The starting design was a 124-residue nanobody, modelled against a thioredoxin-like fold domain-containing protein from Chloroflexota. It sat on a patch of loops and helix, using CDR3, CDR2 and part of its framework.

Target: MIDLKILGYQSAQRYAVRQTVVAAERVFKNEHPDLKIVITELKDWVKIEQYTPVLSAPSLVVNEKLVCVGRFPSRDEVLGWLRSAVID

Starting design: QVKLEESGGGSVQTGGSLRLTCAASGRDVGRLAFGWFRQAPGKEREFVSGISNRGGTTGYADSVKGRFTISRDNAKNTVDLQMNSLKPEDTAIYYCAAIIRRPSPEEGIGLVYWGQGTQVTVSS

All structures and binding effects here were inferred by computation, and none was observed. Numbering runs sequentially along each chain and follows no antibody scheme.

In CDR3, Ile99 lay against the target's Leu55, Pro105 against Asp44 and Val46, and Ile109 against Tyr9 and Trp45. Arg101 rested on Trp45 and formed a salt bridge with Glu49, while Arg102 made a backbone hydrogen bond to Trp45. In CDR2, Thr57 met the target's Thr52 and Pro53. From the framework, Phe47 covered the target's Leu55, Ser56 and Gly70, and Asp62 paired with Arg71.

Round 1 was I100E+I109E, and the predicted binding call was a gain. At CDR3 position 109, glutamate gave up isoleucine's contacts with the target's Tyr9 and Trp45, lay against Gln10, and hydrogen-bonded to Ser11, including its backbone. The binder's Ile99 picked up Tyr9. Position 100 went from no steady contact to grazing Trp45. A carboxylate plausibly suited the polar groups around Ser11, though the edits were not separated here. Both went into the parent sequence, the best design so far, on which the next round was built.

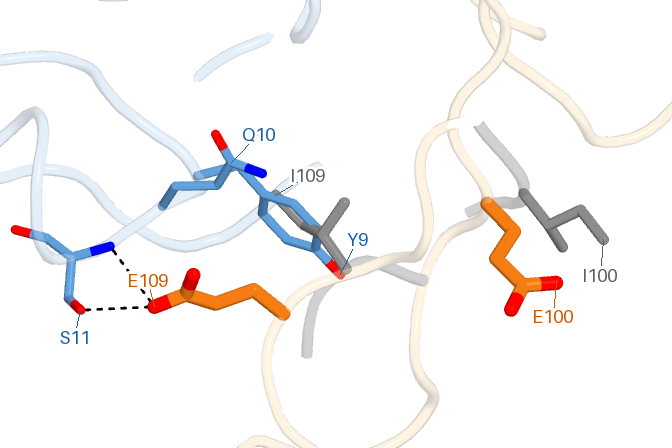
I100E+I109E near the target's Tyr9, Gln10 and Ser11, with the old binder laid onto the new pose, old side chains gray, new ones orange and target residues blue. In every panel, a dashed line is a polar contact in that particular model; the text counts only contacts that most of the models share.

In round 2, T57L+S104N was predicted to boost affinity. Thr57 in CDR2 had by then been hydrogen-bonding to the backbone of the target's Glu49. Leucine lost that bond but nestled against Glu49 while keeping Thr52 and Pro53, so extra nonpolar surface may have repaid the loss. CDR3 position 104 had no steady contact before or after, which makes Leu57 the likelier, though unproven, contributor. Both edits were carried forward.

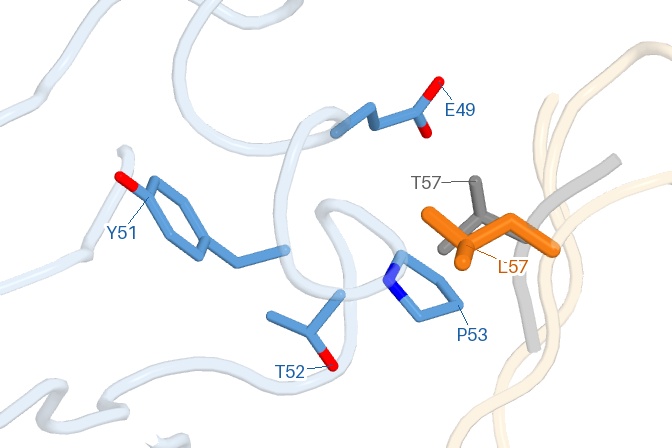
T57L beside the target's Glu49, Tyr51, Thr52 and Pro53.

The computed effect of A33F+L57W in round 3 was strongly negative. Ala33 in CDR1 had only brushed the target's Glu49, Val54 and Leu55, while Leu57 had been seated on Glu49, Thr52 and Pro53. The variant could not be placed reliably, leaving no new contacts to read. Either aromatic ring may have been too bulky, and the pair was dropped.

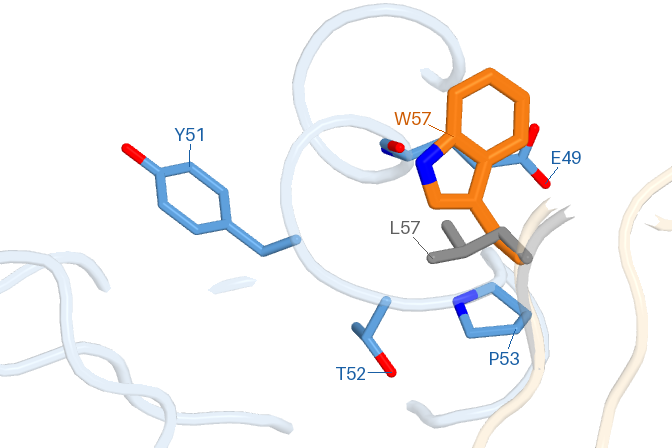
L57W laid onto the earlier design's pose, near the target's Glu49, Tyr51, Thr52 and Pro53.

With A33V+R101F, in round 4, binding would probably have been badly compromised. Valine made firmer contact with the target's Val54 and Leu55 than alanine had, Phe101 lay on Trp45 as the arginine had, and the binder's Val112 gained Tyr9. These contacts did not explain the loss, and neither edit was kept.

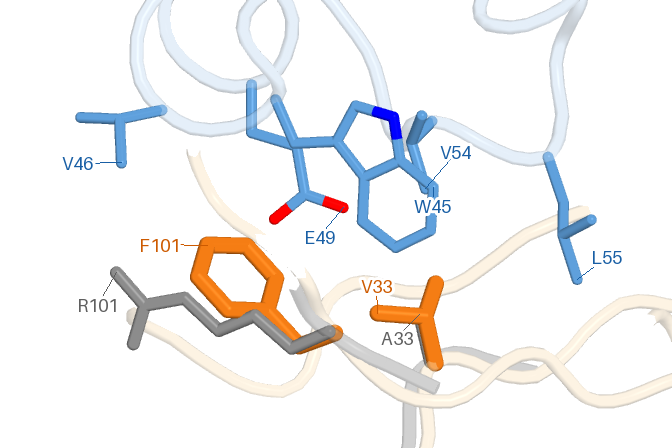
A33V+R101F with the target's Trp45, Val46, Glu49, Val54 and Leu55.

Against the parent sequence, round 5's G50I+G108M lost heavily on predicted affinity. Gly50 in CDR2 had skimmed the target's Pro53 and Ser56, and Gly108 in CDR3 had skimmed Tyr9 and Gln10. No dependable binding mode emerged for the variant. Glycine permits close approach and unusual backbone angles, either of which these larger residues might have prevented.

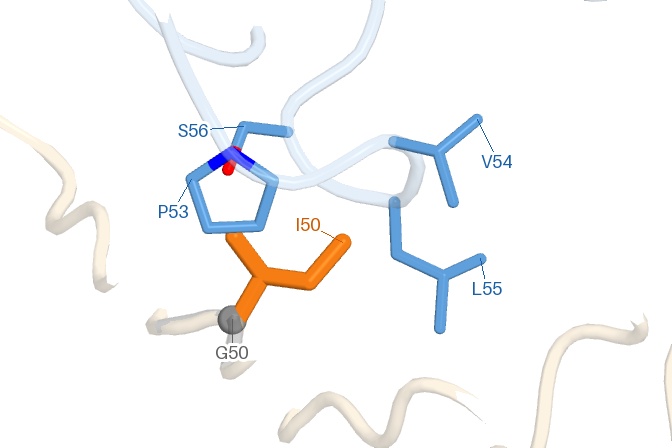
G50I laid onto the earlier design's pose, by the target's Pro53, Val54, Leu55 and Ser56.

For T58G+R102I in round 6, the computed call was a large loss. Thr58 in CDR2 had been only lightly in touch with the target's Pro53, and Arg102 in CDR3 with Trp45. The variant's position on the target was uncertain. Such faint contacts offered little explanation, although the edits might have disturbed the binder's own loops.

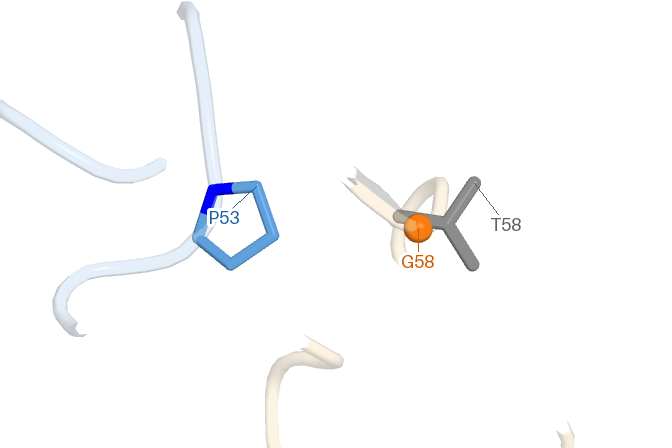
T58G laid onto the earlier design's pose, next to the target's Pro53.

Round 7's lone edit, G59R, was predicted to compromise affinity severely. The CDR2 glycine had grazed the target's Thr52, Pro53 and Ser56. Arginine lay along Thr52, Pro53 and Leu66 and hydrogen-bonded to the backbone of Tyr51, yet the design fared far worse. Fitting a long, charged side chain there may have cost more than those contacts returned, so Gly59 stayed.

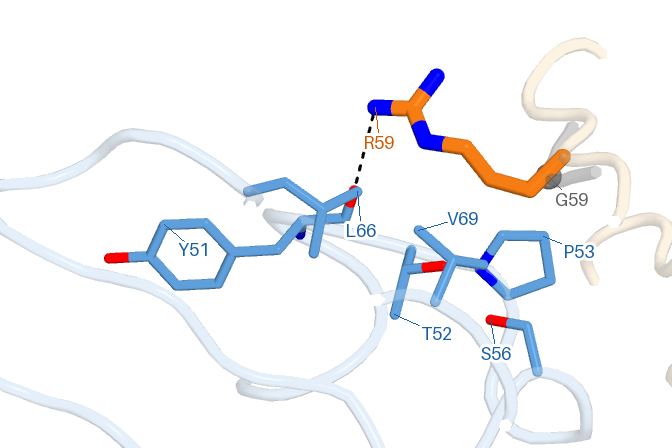
G59R among the target's Tyr51, Thr52, Pro53, Ser56, Leu66 and Val69.

In round 8, the modelled effect of L57D+E107R was sharply negative. Leu57 had covered the target's Glu49, Thr52 and Pro53, and Glu107 in CDR3 had leaned on Ser11. No trustworthy pose was found after the change. Aspartate would have removed nonpolar surface and put a negative charge near Glu49, but the charge reversal at 107 could also have been responsible.

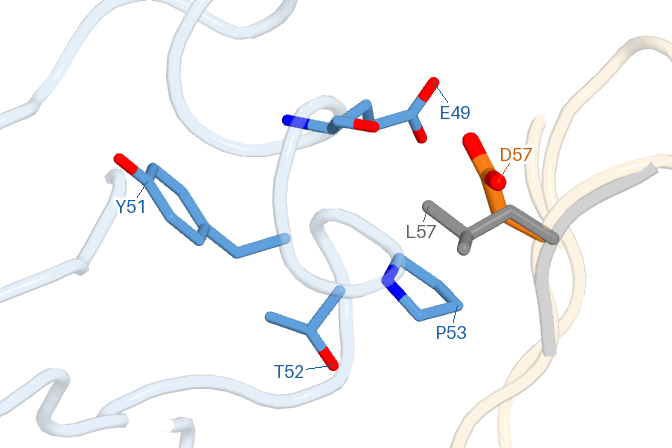
L57D laid onto the earlier design's pose, facing the target's Glu49, Tyr51, Thr52 and Pro53.

Round 9 brought F34K+G50P, which would probably have left binding much weaker. Phe34 in CDR1 had just reached the target's Leu55, and Gly50 lay lightly against Pro53 and Ser56. The variant did not settle convincingly on the target. Position 34 usually points into a nanobody's core, where lysine is costly, and proline could have distorted the strand at 50, so the damage may have been to the fold.

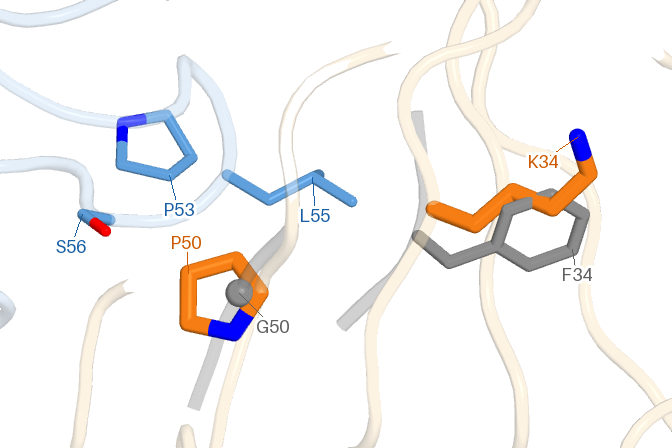
F34K+G50P near the target's Pro53, Leu55 and Ser56.

In round 10, G50R+P103D fell far behind the parent sequence on predicted affinity. Pro103 in CDR3 had no steady target contact, Gly50 had only its glancing ones, and the new pose was too uncertain to interpret. Isoleucine, proline and arginine at 50 had now all appeared in heavy losses. That suggested little room beside the target's Pro53 and Ser56, although each came with another edit.

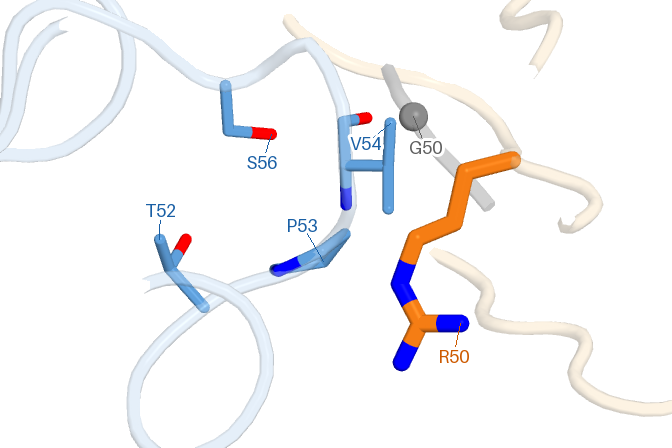
G50R with the target's Thr52, Pro53, Val54 and Ser56.

The predicted call for A33P in round 11 was a gain. Where alanine had merely brushed the target's Glu49, Val54 and Leu55, proline sat against Trp45 and Val54. Its compact ring probably fitted this hydrophobic spot and may also have steadied CDR1. Hydrophobicity alone seemed insufficient, given how the valine and phenylalanine variants had fared. Pro33 joined the parent sequence.

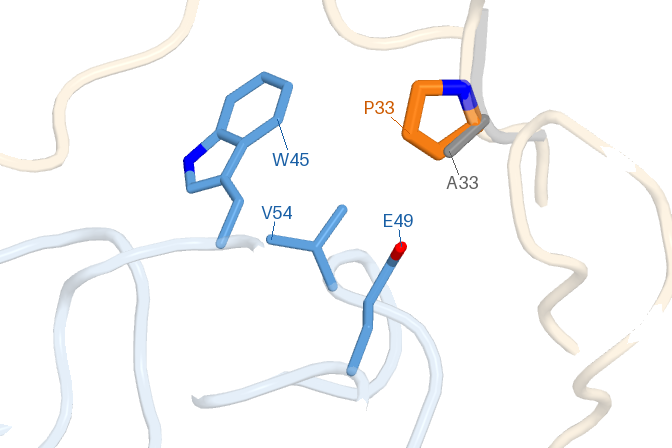
A33P beside the target's Trp45, Glu49 and Val54.

R101Y, in round 12, was predicted to leave affinity about the same. In this parent sequence, Arg101 rested on the target's Trp45 and formed a salt bridge with Asp44. Tyrosine kept the Trp45 contact without the bridge, suggesting that the charge was dispensable, or that the ring made up for it. The tie also cautioned against blaming round 4 on an aromatic at 101 alone. Arginine was retained.

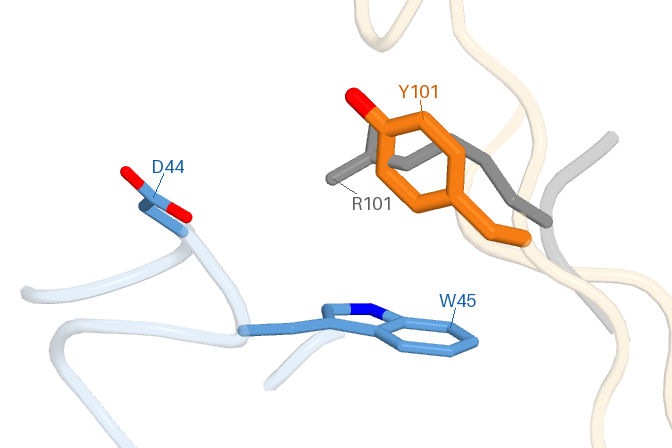
R101Y with the target's Asp44 and Trp45.

The computed effect of N53S+E106L in round 13 was roughly neutral. Neither Asn53 in CDR2 nor Glu106 in CDR3 had held a steady contact. Afterwards, serine only grazed the target's Glu49, and leucine still had no lasting partner. Both positions seemed peripheral, and the parent sequence stood.

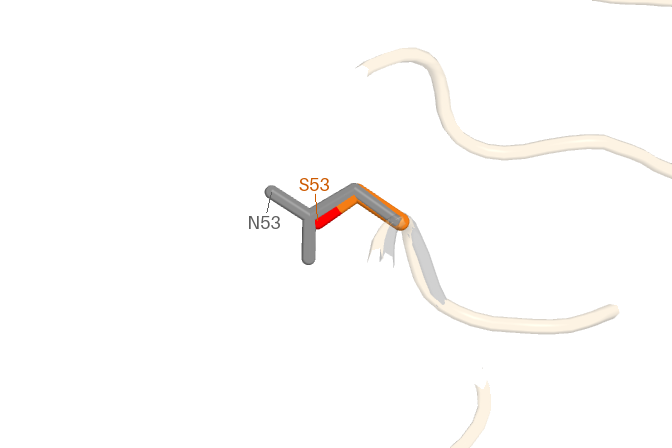
N53S, with no target residue close enough to be drawn.

With E109T, in round 14, binding would probably have been compromised. By this stage Glu109 was modelled as only lightly touching the target's Tyr9, Ser11 and Trp45, and threonine kept just the faint Tyr9 contact. The binder's Asp62 regained its salt bridge with Arg71, but that did not rescue the design. Glutamate's reach or charge apparently mattered even without steady hydrogen bonds, and it stayed.

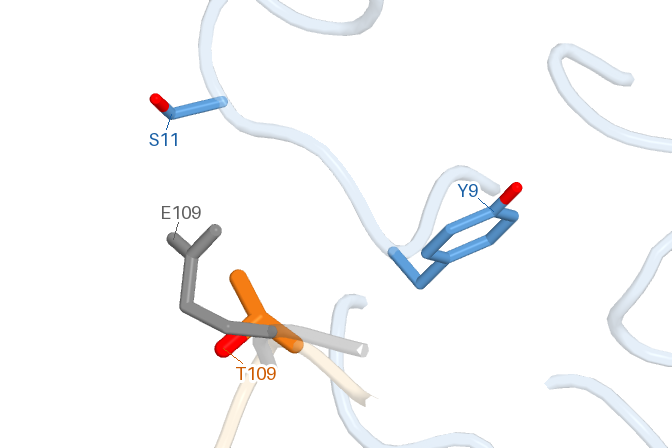
E109T near the target's Tyr9 and Ser11.

Against the parent sequence, round 15's E107D+E109I lost on predicted affinity. Glu107 no longer had a steady contact, whereas aspartate hydrogen-bonded to the target's Ser11, backbone included. Restoring isoleucine at 109, however, reduced glutamate's light contacts to Tyr9 alone. Read with round 14, losing Glu109 was the likelier cause, and the pair was discarded.

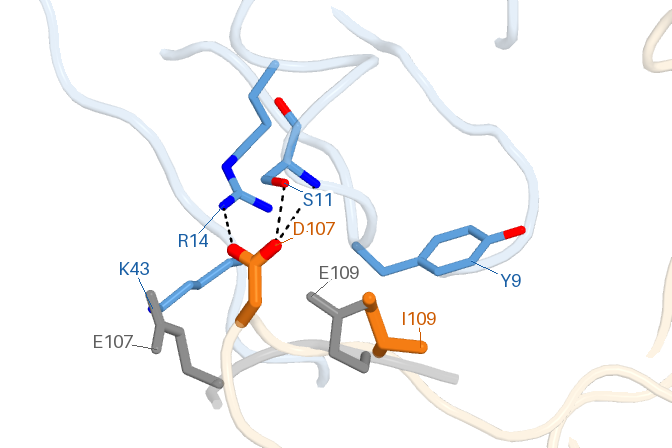
E107D+E109I with the target's Tyr9, Ser11, Arg14 and Lys43.

For P33V+L57N in round 16, the computed call was a large loss. The edits removed the proline seated on the target's Trp45 and Val54 and the leucine covering Glu49, Thr52 and Pro53. No reliable pose remained. Valine's shape, asparagine's polarity or both could have been to blame.

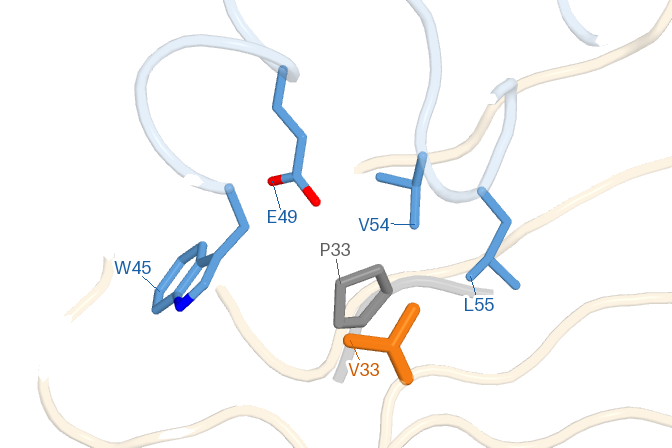
P33V laid near the target's Trp45, Glu49, Val54 and Leu55.

The best design overall was therefore the one from round 11, carrying A33P+T57L+I100E+S104N+I109E. Its predicted binding was far better than the start's, and its interface was modelled with confidence.

Final design: QVKLEESGGGSVQTGGSLRLTCAASGRDVGRLPFGWFRQAPGKEREFVSGISNRGGLTGYADSVKGRFTISRDNAKNTVDLQMNSLKPEDTAIYYCAAIERRPNPEEGEGLVYWGQGTQVTVSS

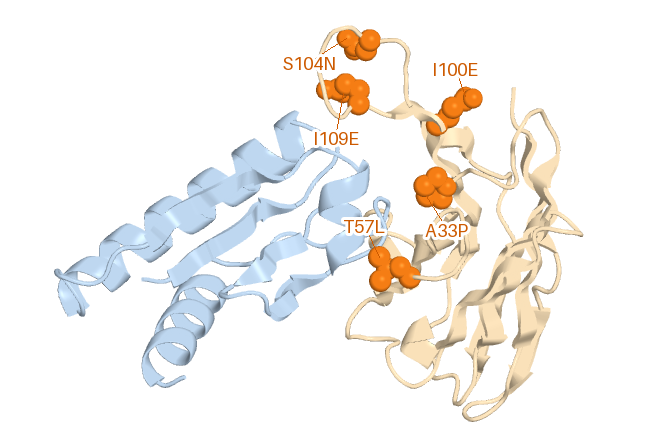
The whole final complex, with the target pale blue, the binder pale orange and side chains that differ from the start as orange spheres.

For this target, the predictions favored well-fitted nonpolar side chains around Trp45 and the Thr52 to Leu55 loop. The binder's Pro33 met Trp45 and Val54, Leu57 covered Glu49, Thr52 and Pro53, and Ile99 bridged Tyr9, Trp45 and Leu55. Framework Phe47 covered Leu55, Ser56 and Gly70, though neither it nor Ile99 was varied. Position 101 could present arginine or tyrosine to Trp45, and glutamate was preferred at 109, near Ser11.

The predictions disfavored arginine at binder position 59 and threonine at 109. With less certainty, because the edits came in pairs, they also argued against replacing Gly50, against valine or phenylalanine at 33, and against tryptophan, aspartate or asparagine at 57. Added contacts alone were a poor guide to predicted affinity.